The starting design was an antibody Fv that sat across a helix and the neighbouring loops and strand of its target, a YkuS family protein from Eubacteriales.

Target: MHKIAVQKGLTPVQEYLTERGYEVETIDFDAFTKAQTEEYDAIVITGMNTNFLGLETTATNVPVIDATGMTPEEIYEQIERSFI

Starting design: VH: EVQLLESGGGLVQPGGSLRLSCAASGFTFDDYGMSWVRQAPGKGLEWVSSISGGRGRTYYADSVKGRFTISRDNSKNTLYLQMNSLRAEDTAVYYCARLVVLPPGSSDNSAVWGQGTTVTVSS VL: QAVLTQPASLSASPGASASLTCTLRSGIDVGDEIIYWYQQKPGSPPQYLLRYFDDSYKQQGSGVPSRFSGSKDASANAGILLISGLQSEDEADYYCMILHEKLYVFGGGTKLTVL

Predicted structure:
């Protein structure tokens, strides 16, 4: 079972992934910790979220997808590829 | 052309059971979440249950939890609603619907409703 | 109490505009919701009109005239369906809907009368 964290306010992405059968949680990443990333199989944020600037420079075991400029379908396809 | 055709409605006594079916055509059925929405005579729309595309996660309104079971057979492009322990307040027209519209870039960019099938629960 | 509240009825003249509101319960921010709108005429199933999240994420239903549009009033915590240039065939029931906490929720509906 795949569980996806989606930044609060990215409702089009949340609804798209939910409709495709993912377990989706909306997360306020202002208070989100690195330890919490282990609960998820992928994380979707905007690229200017300062709480996650370090995640892009210090790899986590969990894919982090920058939703900036992407459609929900493009994000879905990228998540699908990460689980091959 | 996208189409949804419901069947299986009828008259049933309280405590009885019915199974509704919805035949889908004109789109890639497996990709889409599907829903049942009902409308009691003279009343508004009430969401009953949904099943997602892909993994087939199911969701239910509190008023039907434990009594109704939504399912789908993707090989037959068919959505089902098994209704058990029926009550008078379940009397309604039941619509099969694809409620969420996927983003542009696919051929399936509109929400679709069937014509409905009538369920009457009466002694 | 109710997740979505719509006025029970609204009247407007032919050629005028009607503004149909869909007010979200306290604790649900309209800015975070995609508002779906449906039209239903007597004896017929509902038909999809449009959805609105913001100006960069909105969609008109197939065959729905451009005089139907969606918006939001943040100060009222409400989604808005605007129908301009009202015609007699616009007389119908109108429902809003959201997907909230994985559950679909419909408003109670507004009966629009064109007089």
């Amino acid at each position: 079972m795949h569980k996806i964290a989606v930044q609060k306010g990215l409702t089009p992405v949340q609804e798209y992934l939910t409709e495709r059968g993912y377990e989706v949680e909306t997360i306020d990443f202002d208070a989100f910790t690195k330890a919490q990333t282990e609960e998820y199989d992928a994380i979707v944020i905007t690229g200017m979220n300062t709480n996650f600037l370090g995640l892009e420079t210090t790899a986590t075991n969990v894919p982090v997808i920058d939703a900036t400029g992407m459609t929900p379908e493009e994000i879905y396809e990228q998540i699908e590829r990460s689980f091959i | 052309e996208v189409q949804l055709l419901e069947s299986g409605g009828g008259l049933v006594q309280p405590g009885g059971s019915l199974r509704l079916s919805c035949a889908a055509s004109g789109f890639t059925f497996d990709d889409y979440g599907m829903s049942w929405v009902r409308q009691a005579p003279g009343k508004g729309l009430e969401w009953v249950s949904s099943i997602s595309g892909g993994r087939g996660r199911t969701y239910y309104a509190d008023s039907v939890k434990g009594r109704f079971t939504i399912s789908r057979d993707n090989s037959k492009n068919t959505l089902y609603l098994q209704m058990n322990s029926l009550r008078a307040e379940d009397t309604a027209v039941y619509y099969c619907a694809r409620l969420v519209v996927l983003p542009p870039g696919s051929s399936d960019n509109s929400a679709v409703w069937g014509q409905g099938t009538t369920v009457t629960v009466s002694s | 109490q109710a997740v979505l509240t719509q006025p029970a009825s609204l009247s407007a003249s032919p050629g005028a505009s009607a503004s149909l509101t869909c007010t979200l319960r306290s604790g649900i921010d309209v800015g975070d919701e995609i508002i779906y709108w449906y039209q239903q005429k007597p004896g017929s199933p509902p038909q999809y009109l449009l959805r609105y999240f913001d100006d960069s994420y909105k969609q008109q239903g197939s065959g729905v005239p451009s005089r139907f549009s969606g918006s939001k009033d943040a100060s009222a915590n409400a989604g808005i369906l605007l129908i301009s240039g009202l015609q007699s065939e616009d007389e119908a029931d109108y429902y809003c809907m959201i997907l909230h906490e994985k559950l679909y929720v419909f408003g109670g509906g507004t009966k629009l009368t064109v007089l």

Binder residues carry H: (heavy) or L: (light), target residues have no prefix, and numbering is sequential along each chain. The light chain covered Thr11, Pro12 and Glu15 at the start of the helix and reached Val24 in the strand. The heavy chain lay over Tyr16, Arg20 and the stretch leading to Glu23. Both chains met at Glu19. All structures and binding changes were computed by a model, not measured.

## Design 1: CDR-H2 and CDR-H3

Histidine in place of H:Gly53, aspartate in place of H:Gly54, glutamate in place of H:Leu102 and asparagine in place of H:Pro104 reduced predicted binding relative to the parent, the best design so far. H:Gly53 had made a backbone-to-backbone hydrogen bond with Glu19, and H:Leu102 had rested against Tyr16. The variant could not be placed reliably, leaving the cause unresolved.

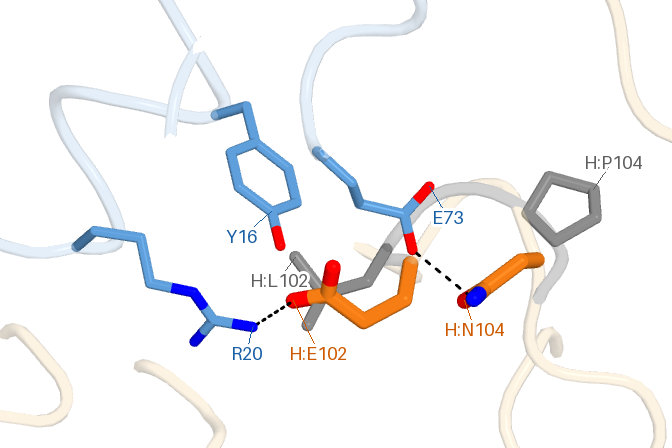
Glutamate in place of H:Leu102 and asparagine in place of H:Pro104, with old side chains gray, new ones orange, and target Tyr16, Arg20 and Glu73 blue. Only one of the repeated predictions is pictured each time, with dashes for its possible hydrogen bonds; the discussion ignores those that don't recur across predictions.

## Design 2: L:Tyr104

Arginine in place of L:Tyr104 left predicted binding essentially unchanged. A hydrogen bond to Glu19 became a salt bridge, and L:Glu33 no longer lay near the like-charged Glu15, but H:Arg55 lost its hydrogen bond to His2. These effects may have cancelled. The starting design remained the parent.

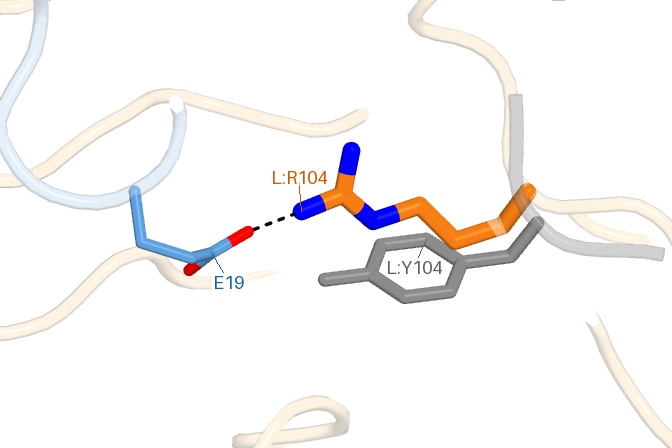
Arginine in place of L:Tyr104, with Glu19.

## Design 3: L:Lys102

Glutamine in place of L:Lys102 gave a large predicted gain. Lysine had hydrogen-bonded to the Val24 backbone. Glutamine kept that bond, added others to Thr18 and the Tyr22 backbone, and nestled against Thr18, Glu23 and Val24. Its amide both donates and accepts hydrogen bonds, which probably suited this polar site. Elsewhere, L:Asp32 gained packing against Lys8, and L:Leu99 against Thr18. This design became the parent.

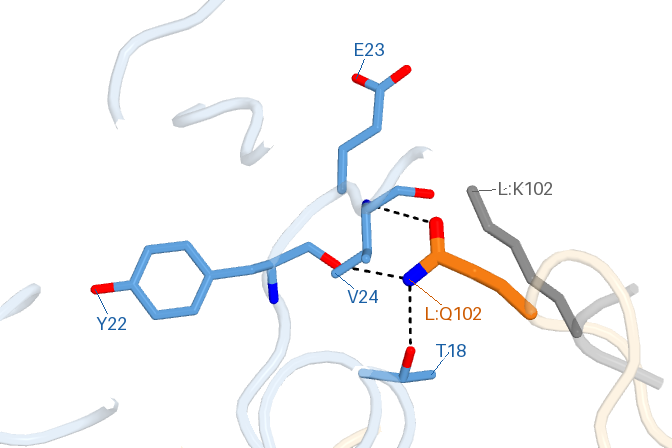
Glutamine in place of L:Lys102, with Thr18, Tyr22, Glu23 and Val24.

## Design 4: Both chains

Aspartate in place of H:Ser52, arginine in place of H:Tyr59, leucine in place of H:Pro103 and threonine in place of L:Tyr57 were predicted to impair binding severely. H:Pro103 had contacted Tyr16, and L:Tyr57 had covered Pro12. No dependable pose emerged, but disturbed packing or a new negative charge near Glu19 could have contributed.

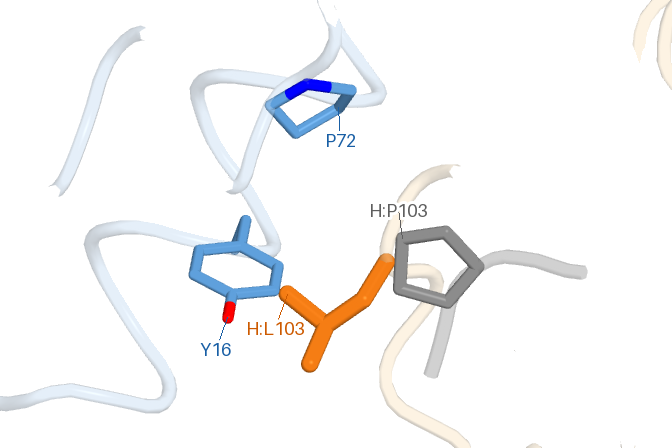
Leucine in place of H:Pro103, overlaid on the parent's pose, with Tyr16 and Pro72.

## Design 5: H:Asp30

With tyrosine in place of H:Asp30, predicted binding was weaker. Neither side chain touched the target consistently, so the contacts did not explain the loss.

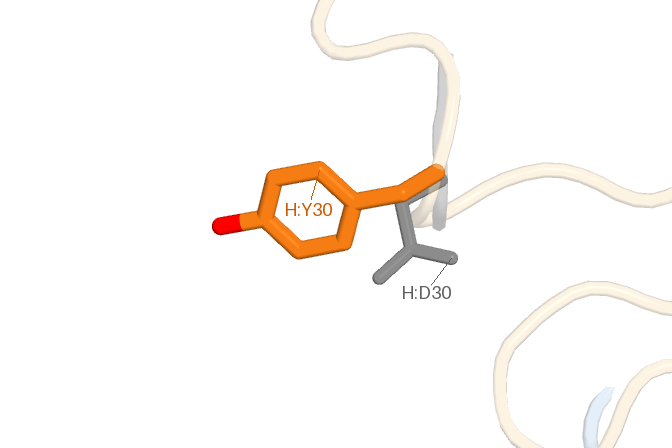
Tyrosine in place of H:Asp30, with no target residue near enough to draw.

## Design 6: L:Tyr104

Glycine in place of L:Tyr104 caused a large predicted loss. Glycine has no side chain to supply the hydrogen bond to Glu19, and its flexibility may also have loosened CDR-L3. How the variant sat was uncertain.

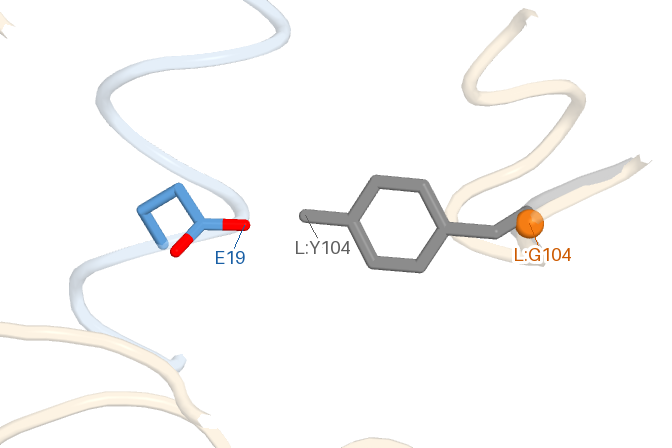
Glycine in place of L:Tyr104, overlaid on the parent's pose, with Glu19.

## Design 7: Polar side chains

The predicted effect of glutamate in place of H:Asp31, threonine in place of H:Arg55, lysine in place of H:Arg57 and threonine in place of L:Gln102 was strongly negative. In the parent, H:Asp31 had formed a salt bridge with Arg20, and H:Arg55 with Glu80, while H:Arg57 lay against Met1, Gly21 and Glu23. Altered reach may have disrupted these contacts or the glutamine's hydrogen bonds, though no reliable structure showed which.

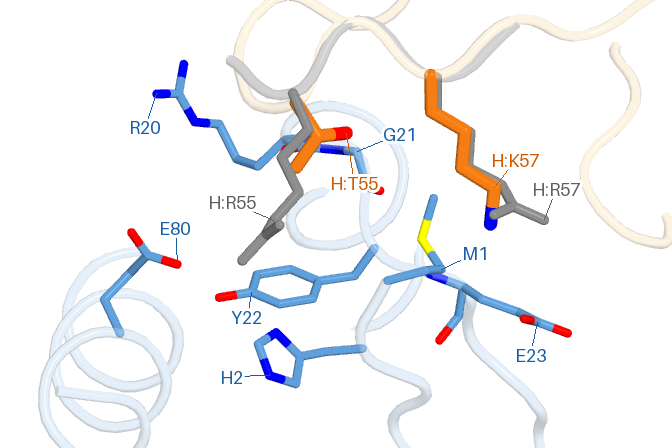
Threonine in place of H:Arg55 and lysine in place of H:Arg57, overlaid on the parent's pose, with Met1, Gly21, Tyr22, Glu23 and Glu80.

## Design 8: CDR-H3, CDR-L1 and CDR-L3

Proline in place of H:Leu102, asparagine in place of L:Asp32, tyrosine in place of L:Ile34 and threonine in place of L:Gln102 greatly reduced predicted binding. Neutral asparagine could not preserve the salt bridge from L:Asp32 to Lys8, and tyrosine may have crowded the isoleucine's site against Thr11, Pro12 and Glu15. The pose was unresolved, and no single mutation could be blamed.

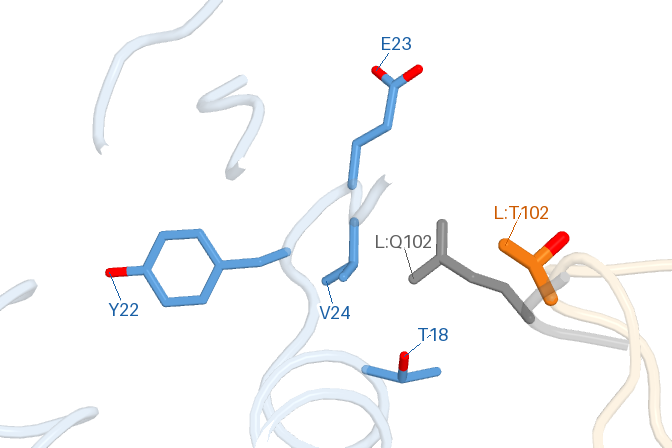
Threonine in place of L:Gln102, overlaid on the parent's pose, with Thr18, Tyr22, Glu23 and Val24.

## Design 9: Aromatic side chains

Tyrosine in place of H:Asp31, tryptophan in place of H:Gly53, tyrosine in place of H:Pro103 and histidine in place of L:Leu99 made predicted binding much weaker. The original residues had fitted along the helix from Glu15 to Arg20. The variant found no convincing position, perhaps because larger rings obstructed close approaches such as that of H:Gly53 to Glu19.

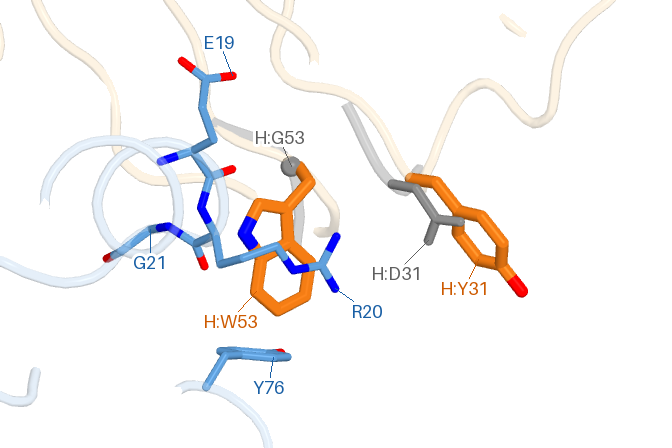
Tryptophan in place of H:Gly53 and tyrosine in place of H:Asp31, overlaid on the parent's pose, with Glu19, Arg20, Gly21 and Tyr76.

## Design 10: H:Arg55

Tyrosine in place of H:Arg55 brought a large predicted loss. Packing against Gly21 and Tyr22 survived, but the salt bridge with Glu80 became a hydrogen bond. The binder also shifted, losing the L:Asp32 salt bridge with Lys8 and the packing of L:Gln102 against Val24. The cost therefore probably extended beyond the mutated site.

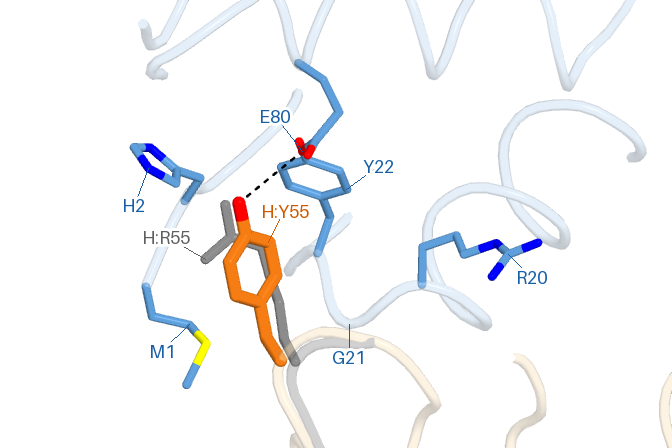
Tyrosine in place of H:Arg55, with Gly21, Tyr22 and Glu80.

## Design 11: CDR-H1, CDR-H2 and CDR-L3

With glutamate in place of both H:Asp31 and H:Arg55, tyrosine in place of L:Gln102 and asparagine in place of L:Tyr104, predicted binding fell sharply. The new contacts could not be established. Charge reversal near Glu80 was a plausible cause, as was disruption of the CDR-L3 hydrogen bonds to Thr18 and Glu19.

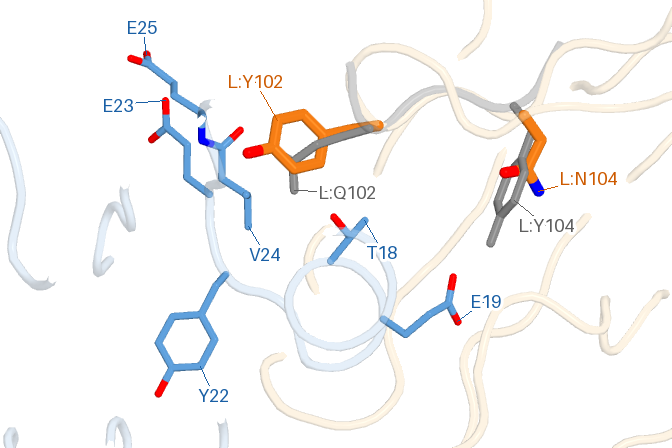
Tyrosine in place of L:Gln102 and asparagine in place of L:Tyr104, overlaid on the parent's pose, with Thr18, Glu19, Tyr22 and Val24.

## Design 12: CDR-H3 and the light chain

Aspartate in place of H:Gly105, phenylalanine in place of L:Ile34, asparagine in place of L:Gln102 and arginine in place of L:Tyr104 were predicted to impair binding greatly. The arginine alone had been tolerated earlier, and H:Gly105 had made no lasting contact. The shorter amide may have fallen short of Thr18, or phenylalanine crowded the helix, but the pose was too uncertain to tell.

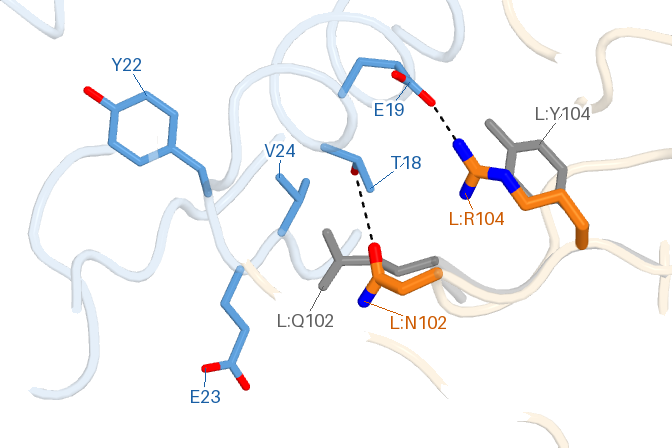
Asparagine in place of L:Gln102 and arginine in place of L:Tyr104, with Thr18, Glu19, Tyr22 and Val24.

## Design 13: H:Gly33

Alanine in place of H:Gly33 had a negative predicted effect. It pressed against Glu19, which glycine had only grazed. However, L:Gln102 lost its hydrogen bond to Thr18, L:Leu99 its packing on Thr18, and L:Asp32 its packing on Lys8. The added methyl group may have nudged the target away from the light chain.

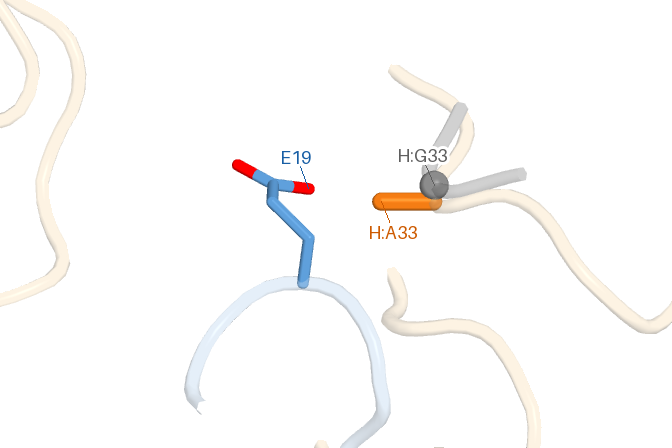
Alanine in place of H:Gly33, with Glu19.

## Design 14: CDR-H1 and the light chain

Tyrosine in place of H:Asp30, alanine in place of L:Glu33, tyrosine in place of L:Phe53 and arginine in place of L:Tyr104 improved predicted binding over design 3, still the parent. L:Tyr53 kept the ring's contacts with Thr11 and Pro12 and added a hydrogen bond to the Gly9 backbone. L:Arg104 replaced a hydrogen bond to Glu19 with salt bridges to both Glu15 and Glu19. The other mutated positions had no persistent target contact before or after.

The new polar contacts may have outweighed the packing lost by H:Arg55 on Gly21 and Tyr22 and by L:Leu99 on Thr18, although no mutation could be credited individually. This design became the parent.

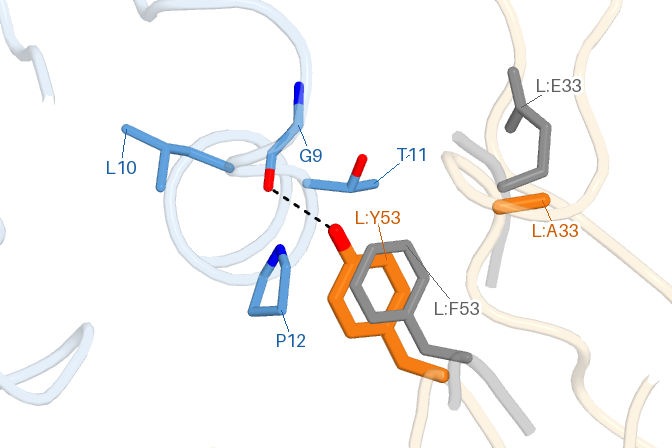
Tyrosine in place of L:Phe53 and alanine in place of L:Glu33, with Gly9, Leu10, Thr11 and Pro12.

## Design 15: L:Leu99

With arginine in place of L:Leu99, predicted binding was far weaker. Leucine had lain against Glu15, and despite arginine's complementary charge, no trustworthy pose resulted. The longer side chain may have lacked room or been repelled by L:Arg104, which already engaged that glutamate.

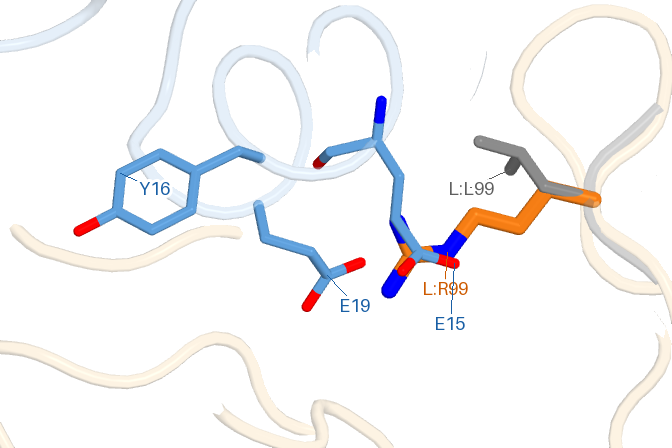
Arginine in place of L:Leu99, overlaid on the parent's pose, with Glu15, Tyr16 and Glu19.

## Design 16: L:Ile34

Leucine in place of L:Ile34 produced a predicted loss. It retained contact with Glu15 but not Thr11 or Pro12, suggesting that isoleucine's branching fitted better. L:Asp32 also let go of Lys8, and H:Asp31 lost its backbone hydrogen bond to Arg20. New packing by H:Tyr59 on Thr18 and L:Tyr57 on Pro72 apparently did not compensate.

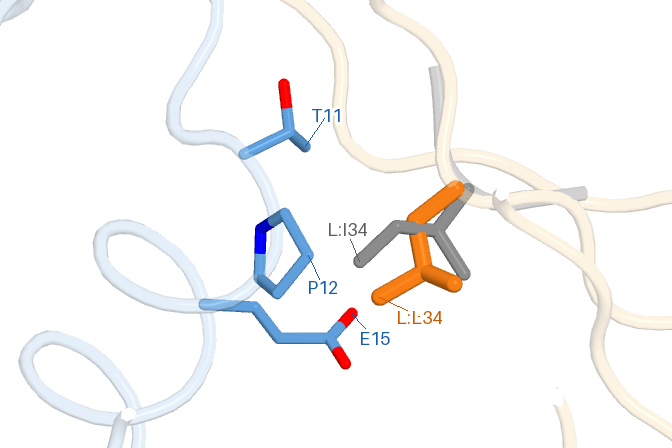
Leucine in place of L:Ile34, with Thr11, Pro12 and Glu15.

## What the predictions favored

Design 14 was the best overall, with a large predicted gain over the start and an interface modelled with moderate confidence. It carried H:Tyr30, L:Ala33, L:Tyr53, L:Gln102 and L:Arg104.

Final design: VH: EVQLLESGGGLVQPGGSLRLSCAASGFTFYDYGMSWVRQAPGKGLEWVSSISGGRGRTYYADSVKGRFTISRDNSKNTLYLQMNSLRAEDTAVYYCARLVVLPPGSSDNSAVWGQGTTVTVSS VL: QAVLTQPASLSASPGASASLTCTLRSGIDVGDAIIYWYQQKPGSPPQYLLRYYDDSYKQQGSGVPSRFSGSKDASANAGILLISGLQSEDEADYYCMILHEQLRVFGGGTKLTVL

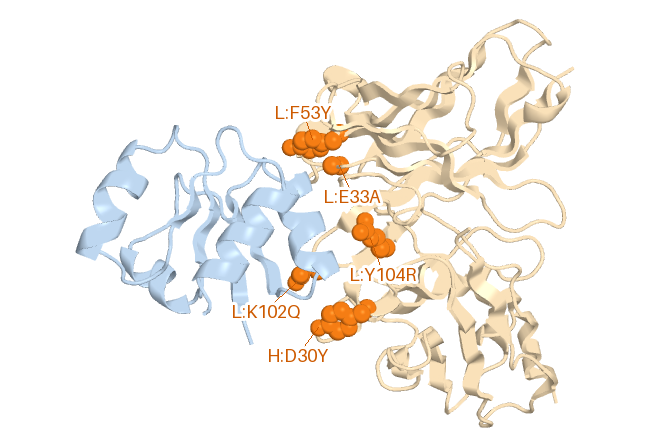
The final complex, with the target pale blue, the binder pale orange and side chains that differ from the start as orange spheres.

The predictions most clearly favored glutamine at L:102, where its amide engaged Thr18 beside Val24. In combination with other mutations, they also favored arginine at L:104 for Glu15 and Glu19, and a hydroxyl-bearing ring at L:53 for Gly9, Thr11 and Pro12. Nonpolar side chains covered the helix: L:Ile34 and L:Leu99 around Glu15, and H:Leu102 and H:Pro103 on Tyr16. Opposite charges paired at the edges, L:Asp32 with Lys8 and H:Arg57 with Glu23, while glycines at H:33 and H:53 probably allowed a close approach to Glu19.

The predictions disfavored alanine at H:33, tyrosine at H:55, leucine at L:34, arginine at L:99, glycine at L:104 and every tested combination that replaced L:Gln102. Tyrosine at H:30 was unfavorable alone and may simply have been carried along. Overall, they favored adding well-placed polar contacts while preserving the close fit around the helix.